How does an antibody grip a surface where positive and negative charges sit side by side? The target, a thioesterase from Pseudomonadota, presents strands and loops crowded with arginine and glutamate, so a side chain attracted to one residue may be repelled by its neighbor. All the structures and binding effects here come from computer prediction, with none measured in a laboratory.

The target sequence is: MNDTLTYRGAVYPWHCDHMGHMNVMWYVGKFDEATWQLFSLLGLAPSRLRAEGAGMAAVEQRIEYRRELHAGDVLSIHSRVLELKDKSIEFRHEMRNDETGEIAAVTTLVGVHLDTLARRARAFPADIRERIDAWRAAEARE

The starting antibody Fv is: VH: EVQLVESGGGLIQPGGSLRLSCVVSGFTISKNPMSWIRQAPGKGLEWVSVIYVRGVTHYADSVKGRFTISRDSSQNTLYLQMNSLRAEDTAVYYCARGGSTFSAWGQGTLVTVSS VL: DIQMTQSPSPLSASVGDRVTITCQASQDIKSDLNWYQQKPGKAPKLLIHDYVYRTAGVPSRFSGSGSGTDFTFTISSLQPEDIATYYCQQRMHHPYTFGGGTKVEIK

Structure prediction before any mutation:
């Protein structure tokens, strides 16, 4: 399966609330960092998007918080592409506590490829679609 | 091409020990969670153990304390050390890529534990 | 531990039939369910991950649906090569338990 490492980090005390648990804003923030790492791997780097007058916008995100994380915990995020459509991509991030091996949180997102001047959805370039499709098909060849 | 090849199975008496090996090609073992899953003859699948990328391990309660999962990154090989074997450990043992989704499997190696 | 219960087991059907296998989890597992196919004498093969997503190269006649505690695996038109045992497996938390399997046979 194409579960790709898209983030590795630690939980710092300033990430935590008064109860010593990582605040939900940092779950979301770490998932957002993972999203840009995933997009770069898929060929949707910010420099390319800017050069083409394009952008990526999240239009739907569902987050499941399964286990608490505490200051000093180490974590990783692994990502997979679930579905690619003409103008949108659905993908999943799984945040794992690397000391226990347990999933701490999961998110599923739908991102839309945009024409930033027209302020409307735009089809992914053919080379990007081919790259993503090949990447999804490669799990047996990995 | 992804390949996983198990070896080290055989016939052993109760209380004995075996070490299973799984040689992997087509991906890097140290960059993937790796698991052992077993299947008793005529029975269903049972997850046995996992080793995650950073070395954290988990075991099924039925084997905890008796089995040890490990890996050798330089040989791209996964191991399962099985001690204090019991008749109920008789099964085909599969090596699989994945921690929670088992995307590639070996063909299995048979371990038979009998008097 | 999350217990996974499959039905029916076994199942007999004719070529071309629509085959439906159900899997019930002892607690809510959201969408964290996989389906595997195991042909006689072979290792299992992942067909569907995260309850609905076919892996690459899996024919479109195979599909999954459901959520929460009740999941369904469907073969829209049974082919002779689909003779196998099918397993569901939850991936929500350790131990990642399997269902008991459903052996599909041709009449």
């Amino acid at each position: 399966m194409n579960d790709t490492l898209t983030y590795r980090g630690a939980v710092y005390p300033w990430h935590c609330d008064h109860m010593g648990h990582m605040n939900v804003m940092w779950y979301v923030g770490k998932f957002d960092e993972a999203t840009w790492q995933l997009f770069s791997l898929l060929g949707l780097a910010p420099s390319r998007l800017r050069a083409e007058g394009a952008g990526m916008a999240a239009v739907e995100q569902r987050i499941e918080y399964r286990r608490e994380l505490h200051a000093g915990d180490v974590l990783s995020i692994h990502s997979r592409v679930l579905e690619l459509k003409d103008k949108s991509i659905e993908f999943r991030h799984e945040m794992r506590n690397d000391e226990t091996g347990e999933i701490a949180a999961v998110t599923t997102l739908v991102g839309v490829h945009l024409d930033t001047l027209a302020r409307r959805a735009r089809a992914f370039p053919a080379d990007i679609r081919e790259r993503i499709d090949a990447w999804r098909a490669a799990e047996a060849r990995e | 091409e992804v390949q996983l090849v198990e070896s080290g199975g055989g016939l052993i008496q109760p209380g004995g020990s075996l070490r299973l090996s799984c040689v992997v090609s087509g991906f890097t073992i140290s960059k993937n969670p790796m698991s052992w899953i077993r299947q008793a003859p005529g029975k269903g699948l049972e997850w046995v153990s996992v080793i995650y990328v950073r070395g954290v391990t988990h075991y099924a309660d039925s084997v905890k304390g008796r089995f040890t999962i490990s890996r050798d990154s330089s040989q791209n090989t996964l191991y399962l050390q099985m001690n204090s074997l019991r008749a109920e450990d008789t099964a085909v043992y599969y090596c699989a890529r994945g921690g929670s989704t088992f995307s590639a499997w070996g063909q299995g190696t048979l371990v038979t534990v009998s008097s | 531990d999350i217990q996974m219960t499959q039905s029916p087991s076994p199942l007999s059907a004719s070529v071309g039939d629509r085959v439906t296998i159900t899997c019930q989890a002892s607690q809510d597992i959201k969408s964290d369910l996989n389906w595997y196919q195991q042909k006689p004498g072979k290792a299992p093969k992942l067909l569907i991950h995260d309850y609905v997503y076919r892996t690459a190269g899996v024919p479109s006649r195979f599909s999954g649906s459901g959520s929460g505690t009740d999941f369904t695996f469907t073969i829209s038109s049974l082919q002779p090569e689909d003779i196998a045992t099918y397993y569901c497996q939850q991936r929500m938390h350790h131990p990642y338990t399997f269902g008991g399997g459903t052996k599909v046979e041709i009449k």

Antibody residues are marked HC (heavy chain) or LC (light chain), numbered sequentially along each chain, and unmarked residues are the target's. Each round alters the template, the best design so far, and is compared with it.

What happens with LC S to F at position 31 and M to F at position 92? The serine grazes R92, and the methionine rests against R66. The pair is predicted to weaken binding. No reliable pose emerges, so contacts cannot explain why.

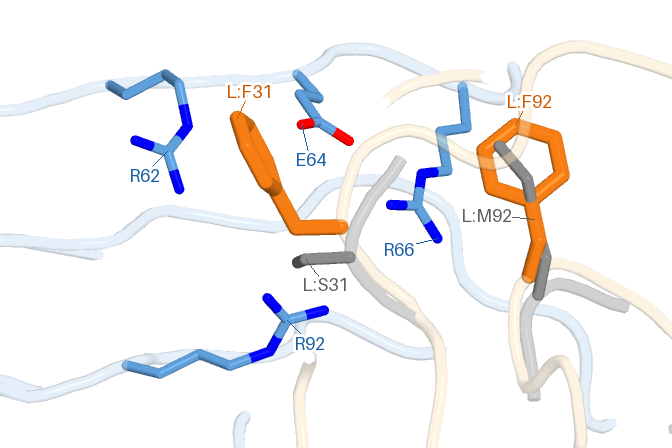
LC S to F at position 31 and M to F at position 92 near R66 and R92, with old side chains gray, new ones orange and target residues blue. Here and below, any dashes link polar atoms that lie close in one sampled model; the description keeps to bonds found in a majority of the models.

How about HC Y to L at position 52 with LC R to H at position 91? The tyrosine lies against R96 and G101, hydrogen bonding to R96; the arginine forms a salt bridge with E94 despite nearby R80 and R92. This design ranks far lower. Its placement is uncertain, but losing either polar partnership could be costly.

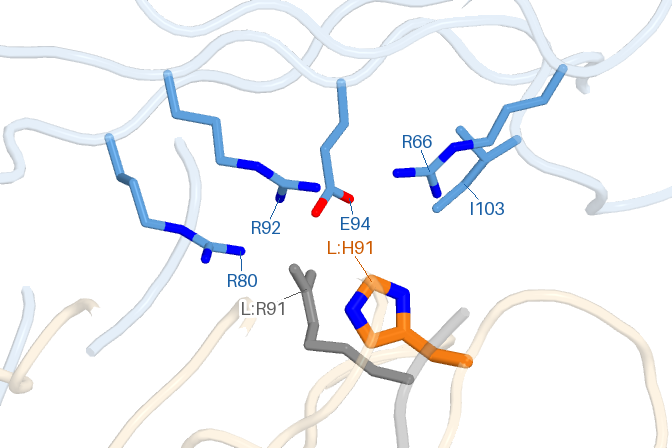
LC R to H at position 91, with R80, R92 and E94.

What follows from HC R to Y at position 54, with LC D to E at position 50 and Y to N at position 96? The arginine touches D98 near R8, the aspartate pairs with R80 near E94, and the tyrosine brushes R96. Predicted binding weakens sharply. Without a dependable pose, the cause stays open.

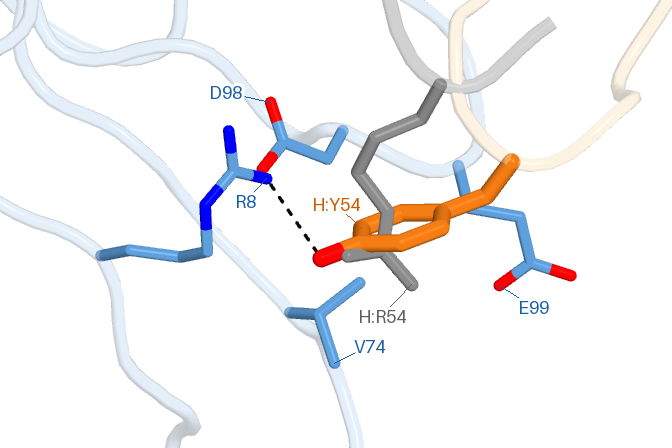
HC R to Y at position 54, with R8 and D98.

Now, what of HC G to N at position 99, with LC M to Y at position 92 and H to N at position 93? The glycine has no steady partner, the methionine meets R66, and the histidine skims R67 and E102. Together they are predicted to boost binding greatly, and become the template. LC Y92 lies against R66, LC N93 hydrogen bonds to R67, and HC N99 grazes R96. Aromatic rings and amides both suit arginine, which may explain the gain, though no substitution is isolated.

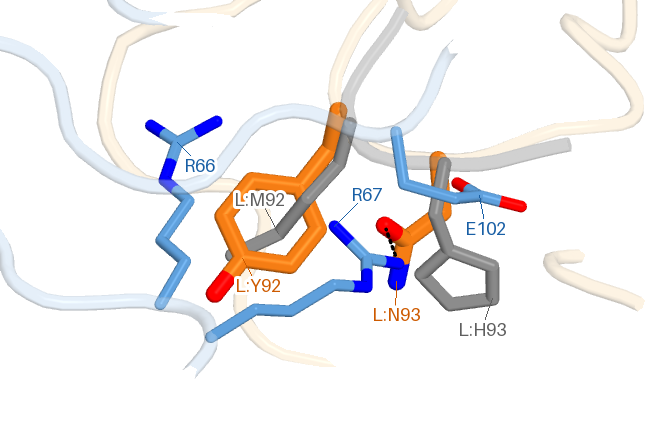
LC M to Y at position 92 and H to N at position 93, with R66, R67 and E102.

Where do HC N to R at position 99, LC Y to E at position 53 and LC R to K at position 91 lead? The asparagine brushes R96, the tyrosine covers L82 and E83 and hydrogen bonds to E90, and the arginine pairs with E94. The result ranks much lower. No pose is trustworthy, but placing arginine near R96 and glutamate near E90 could invite repulsion.

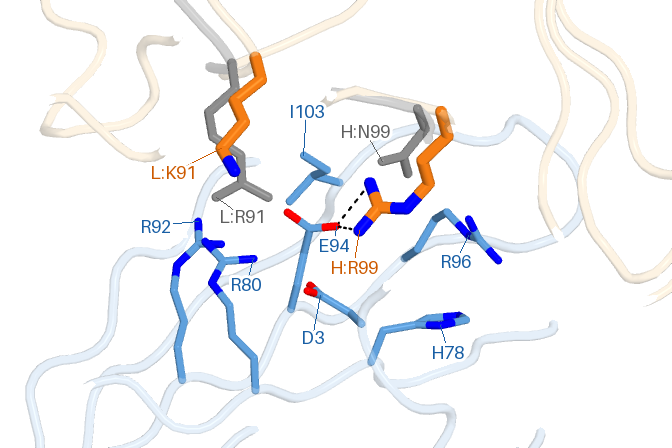
LC R to K at position 91 and HC N to R at position 99, with E94 and R96.

What do HC T to I at position 101 and LC K to F at position 30 do? The threonine hydrogen bonds to R80, and the lysine leans on E64. They are predicted to diminish binding severely. The pose is unresolved, though hydrocarbon side chains plausibly suit these charged partners poorly.

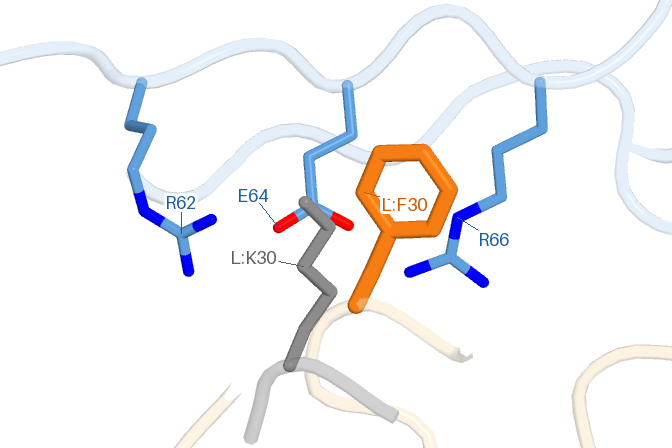
LC K to F at position 30, with R62, E64 and R66.

And HC F to I at position 27 with LC Y to D at position 53? The phenylalanine rests on R141, and the tyrosine spans L82, E83 and E90. The ranking falls steeply. With no firm pose, we can only suspect lost ring contacts or an acid repelled by glutamates.

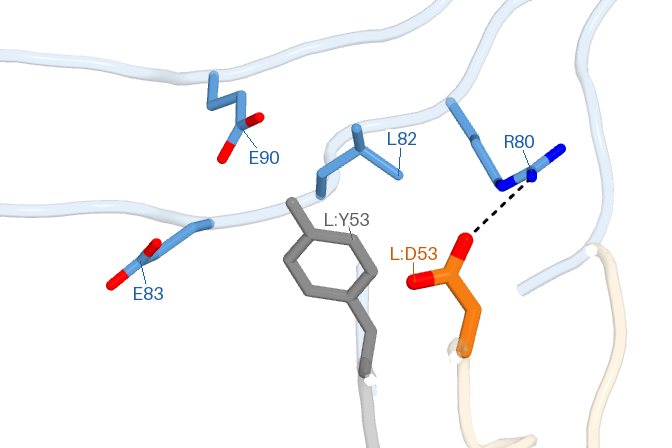
LC Y to D at position 53, with L82, E83 and E90.

What comes of HC V to A at position 56, with LC R to Y at position 91 and Y to F at position 92? The valine touches E99 and T100, the arginine pairs with E94, and the tyrosine meets R66. The trio is predicted to weaken binding greatly. Its placement is unclear, though the charge that paired with E94 is gone.

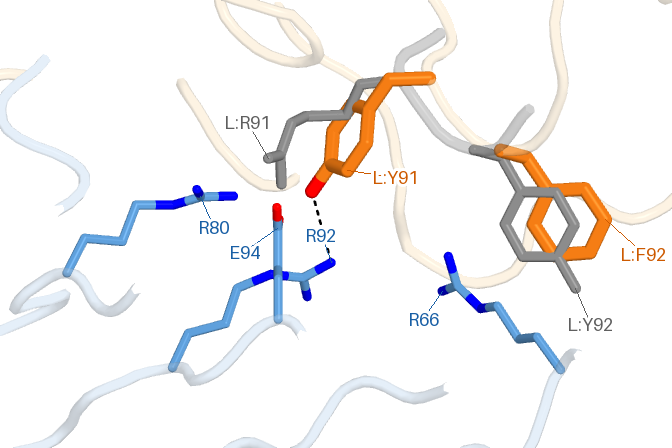
LC R to Y at position 91 and Y to F at position 92, with R66 and E94.

How do HC F to Y at position 27 and LC H to W at position 49 fare? The phenylalanine contacts R141, and the framework histidine lies against M1. They rank far lower. Both side chains grow, so crowding is conceivable, but there is no reliable pose to check.

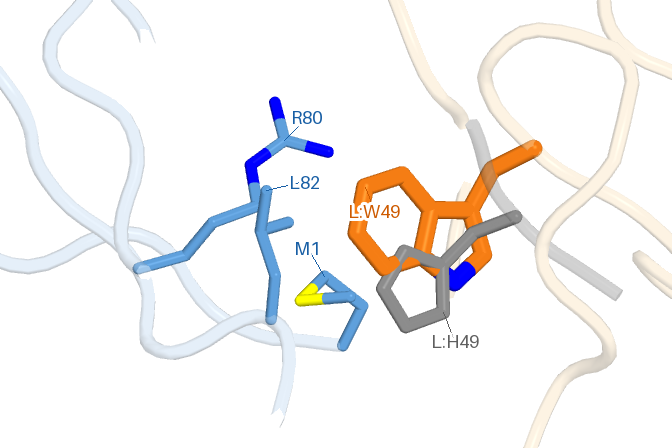
LC H to W at position 49, with M1, R80 and L82.

What about HC V to D at position 53 with LC K to S at position 30? The valine has no lasting contact, and the lysine rests on E64. This pair is predicted to strengthen binding and is carried forward. HC D53 forms salt bridges with R8 and R96, while LC S30 hydrogen bonds to E64. These new polar contacts probably outweigh hydrogen bonds lost elsewhere, including that from HC Y52 to R96.

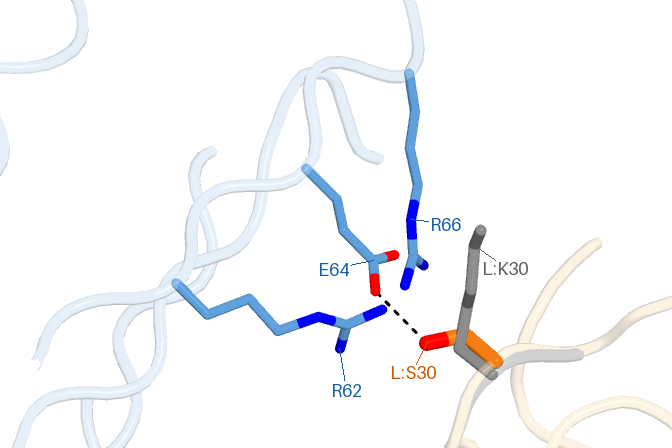
LC K to S at position 30, with R62, E64 and R66.

What results from HC V to A at position 56 with LC Y to G at position 51? The valine touches E99 and T100; the tyrosine has no steady partner. The design ranks higher and becomes the template. HC A56 keeps T100, and LC G51 makes no stable contact. Elsewhere, HC S103 and HC A104 engage E139, and LC H94 regains E102. Smaller side chains may let the loops settle, although the local contacts do not explain the gain.

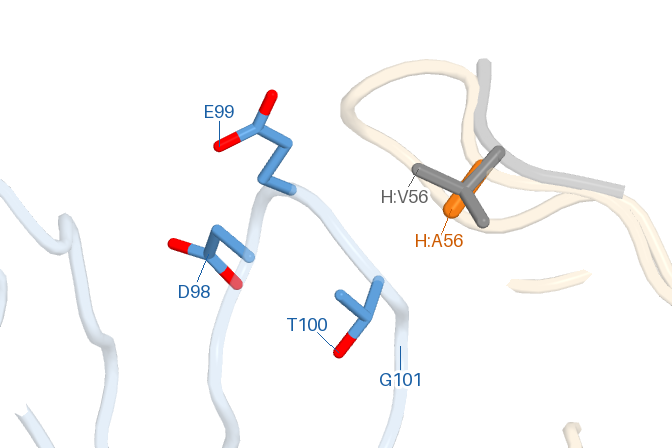
HC V to A at position 56, with E99 and T100.

What happens with HC T to S at position 28 and LC R to N at position 91? The threonine shares a backbone hydrogen bond with E142, and the arginine pairs with E94. Predicted binding diminishes markedly. HC S28 loses contact, LC N91 merely grazes R80, and the antibody shifts, breaking the salt bridges of HC D53. The lost contacts may have held it in register.

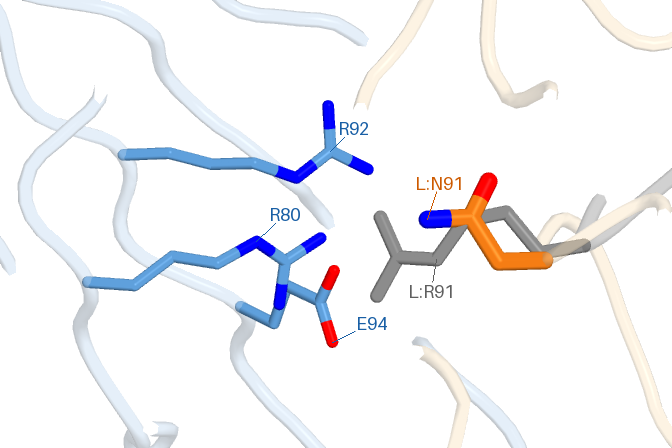
LC R to N at position 91, with R80, R92 and E94.

And HC F to M at position 27 with LC R to K at position 91? The phenylalanine now only skims A140, R141 and E142, while the arginine still pairs with E94. This combination ranks much lower. LC K91 preserves the salt bridge, but HC M27 has no steady contact, and HC V2 and HC R97 release E139. The target's tail may be less well held, though neither substitution can be singled out.

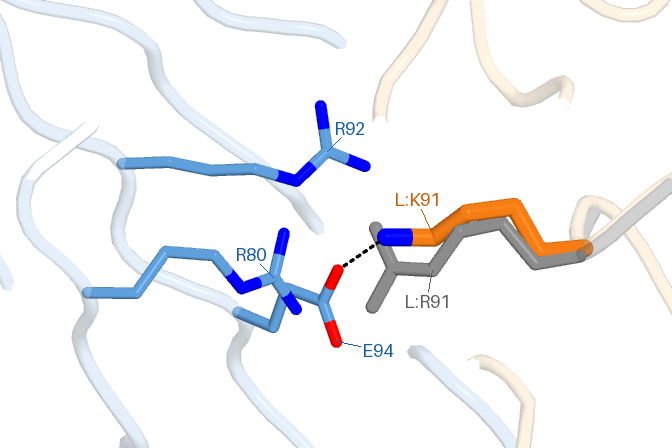
LC R to K at position 91, with R80, R92 and E94.

What of HC T to S at position 28, K to P at position 31 and Y to F at position 52? The threonine bonds to the E142 backbone, the lysine brushes E142, and the tyrosine covers R96 and G101, hydrogen bonding to the G101 backbone. They are predicted to weaken binding substantially. HC S28 and HC P31 lose the target, and HC F52 keeps the ring contacts without the hydrogen bond. Other contacts with E139 and A140 also vanish, suggesting a looser tail.

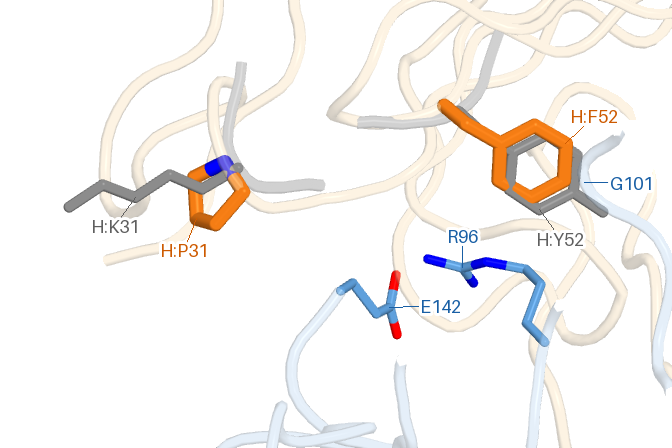
HC Y to F at position 52 and K to P at position 31, with R96, G101 and E142.

How do LC D to T at position 32 and Y to F at position 53 compare? The aspartate pairs with R66 and R92, and the tyrosine lies across L82, E83 and E90, bonding to E90. The ranking drops far. The pose is uncertain, but losing the charge or the hydroxyl could account for it.

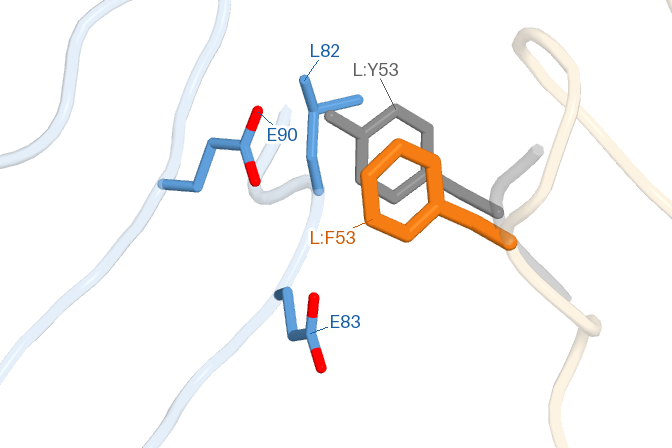
LC Y to F at position 53, with L82, E83 and E90.

What follows from HC A to Q at position 56 with LC Y to H at position 53? The alanine touches T100, and the tyrosine reaches L82, E83 and E90. They are predicted to diminish binding greatly. HC Q56 hydrogen bonds to the D98 backbone, and LC H53 to E83 and the L82 backbone. These bonds apparently cannot repay the contacts lost with E90, T100 and the tail.

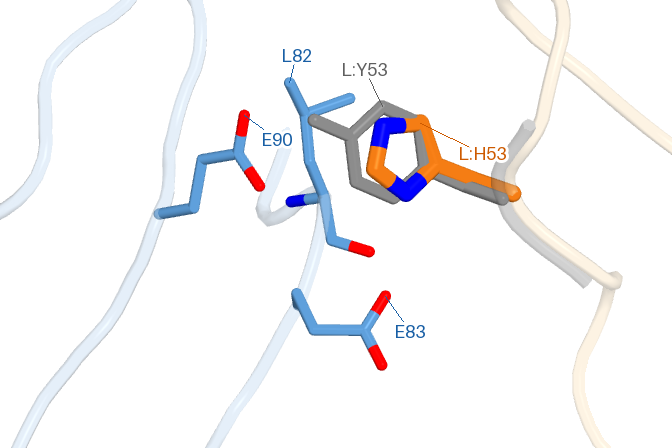
LC Y to H at position 53, with L82, E83 and E90.

What do HC G to T at position 26 and LC N to D at position 93 bring? The glycine grazes A140 and R141, and the asparagine hydrogen bonds to R67. Predicted binding is essentially unchanged, so the template stays. HC T26 remains peripheral, while LC D93 forms a salt bridge with R67 but sits near E102, so attraction and repulsion may cancel.

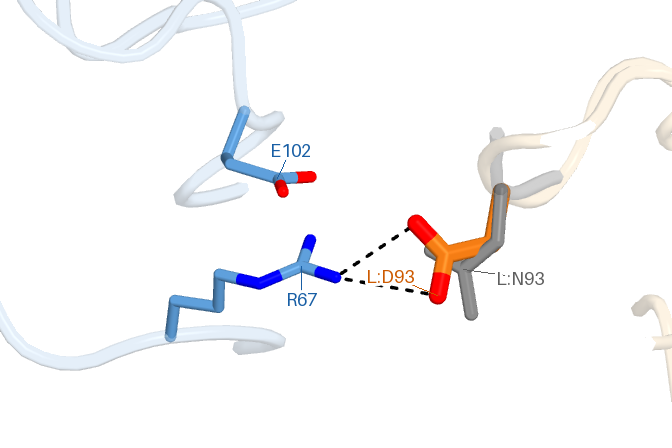
LC N to D at position 93, with R67 and E102.

The best design, which ranks far above the start, carries HC D53, A56 and N99 with LC S30, G51, Y92 and N93: VH: EVQLVESGGGLIQPGGSLRLSCVVSGFTISKNPMSWIRQAPGKGLEWVSVIYDRGATHYADSVKGRFTISRDSSQNTLYLQMNSLRAEDTAVYYCARGNSTFSAWGQGTLVTVSS VL: DIQMTQSPSPLSASVGDRVTITCQASQDISSDLNWYQQKPGKAPKLLIHDGVYRTAGVPSRFSGSGSGTDFTFTISSLQPEDIATYYCQQRYNHPYTFGGGTKVEIK

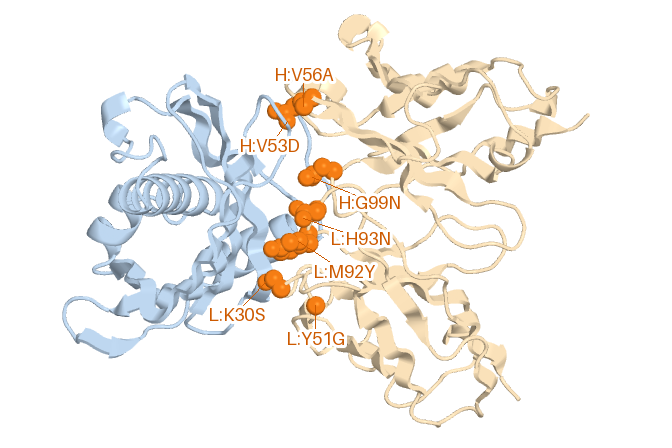
The final complex, with the target pale blue, the antibody pale orange and side chains that differ from the start as orange spheres.

So what does this target want? Remembering that every substitution came with others, the predictions favor acids facing its arginines: HC D53 at R8 and R96, LC D32 at R66 and R92, and LC D50 at R80. They favor arginine at LC 91 for E94, and tyrosines at HC 52, LC 53 and LC 92, against R96, L82 and R66 respectively. Compact polar side chains suit LC 30, LC 93 and HC 101, while small residues fit HC 56 and LC 51. Keep HC F27, HC T28 and HC R97 along the target's tail. Avoid stripping hydroxyls from those tyrosines, replacing polar contacts with hydrophobic bulk, and adding a charge without checking its neighbors.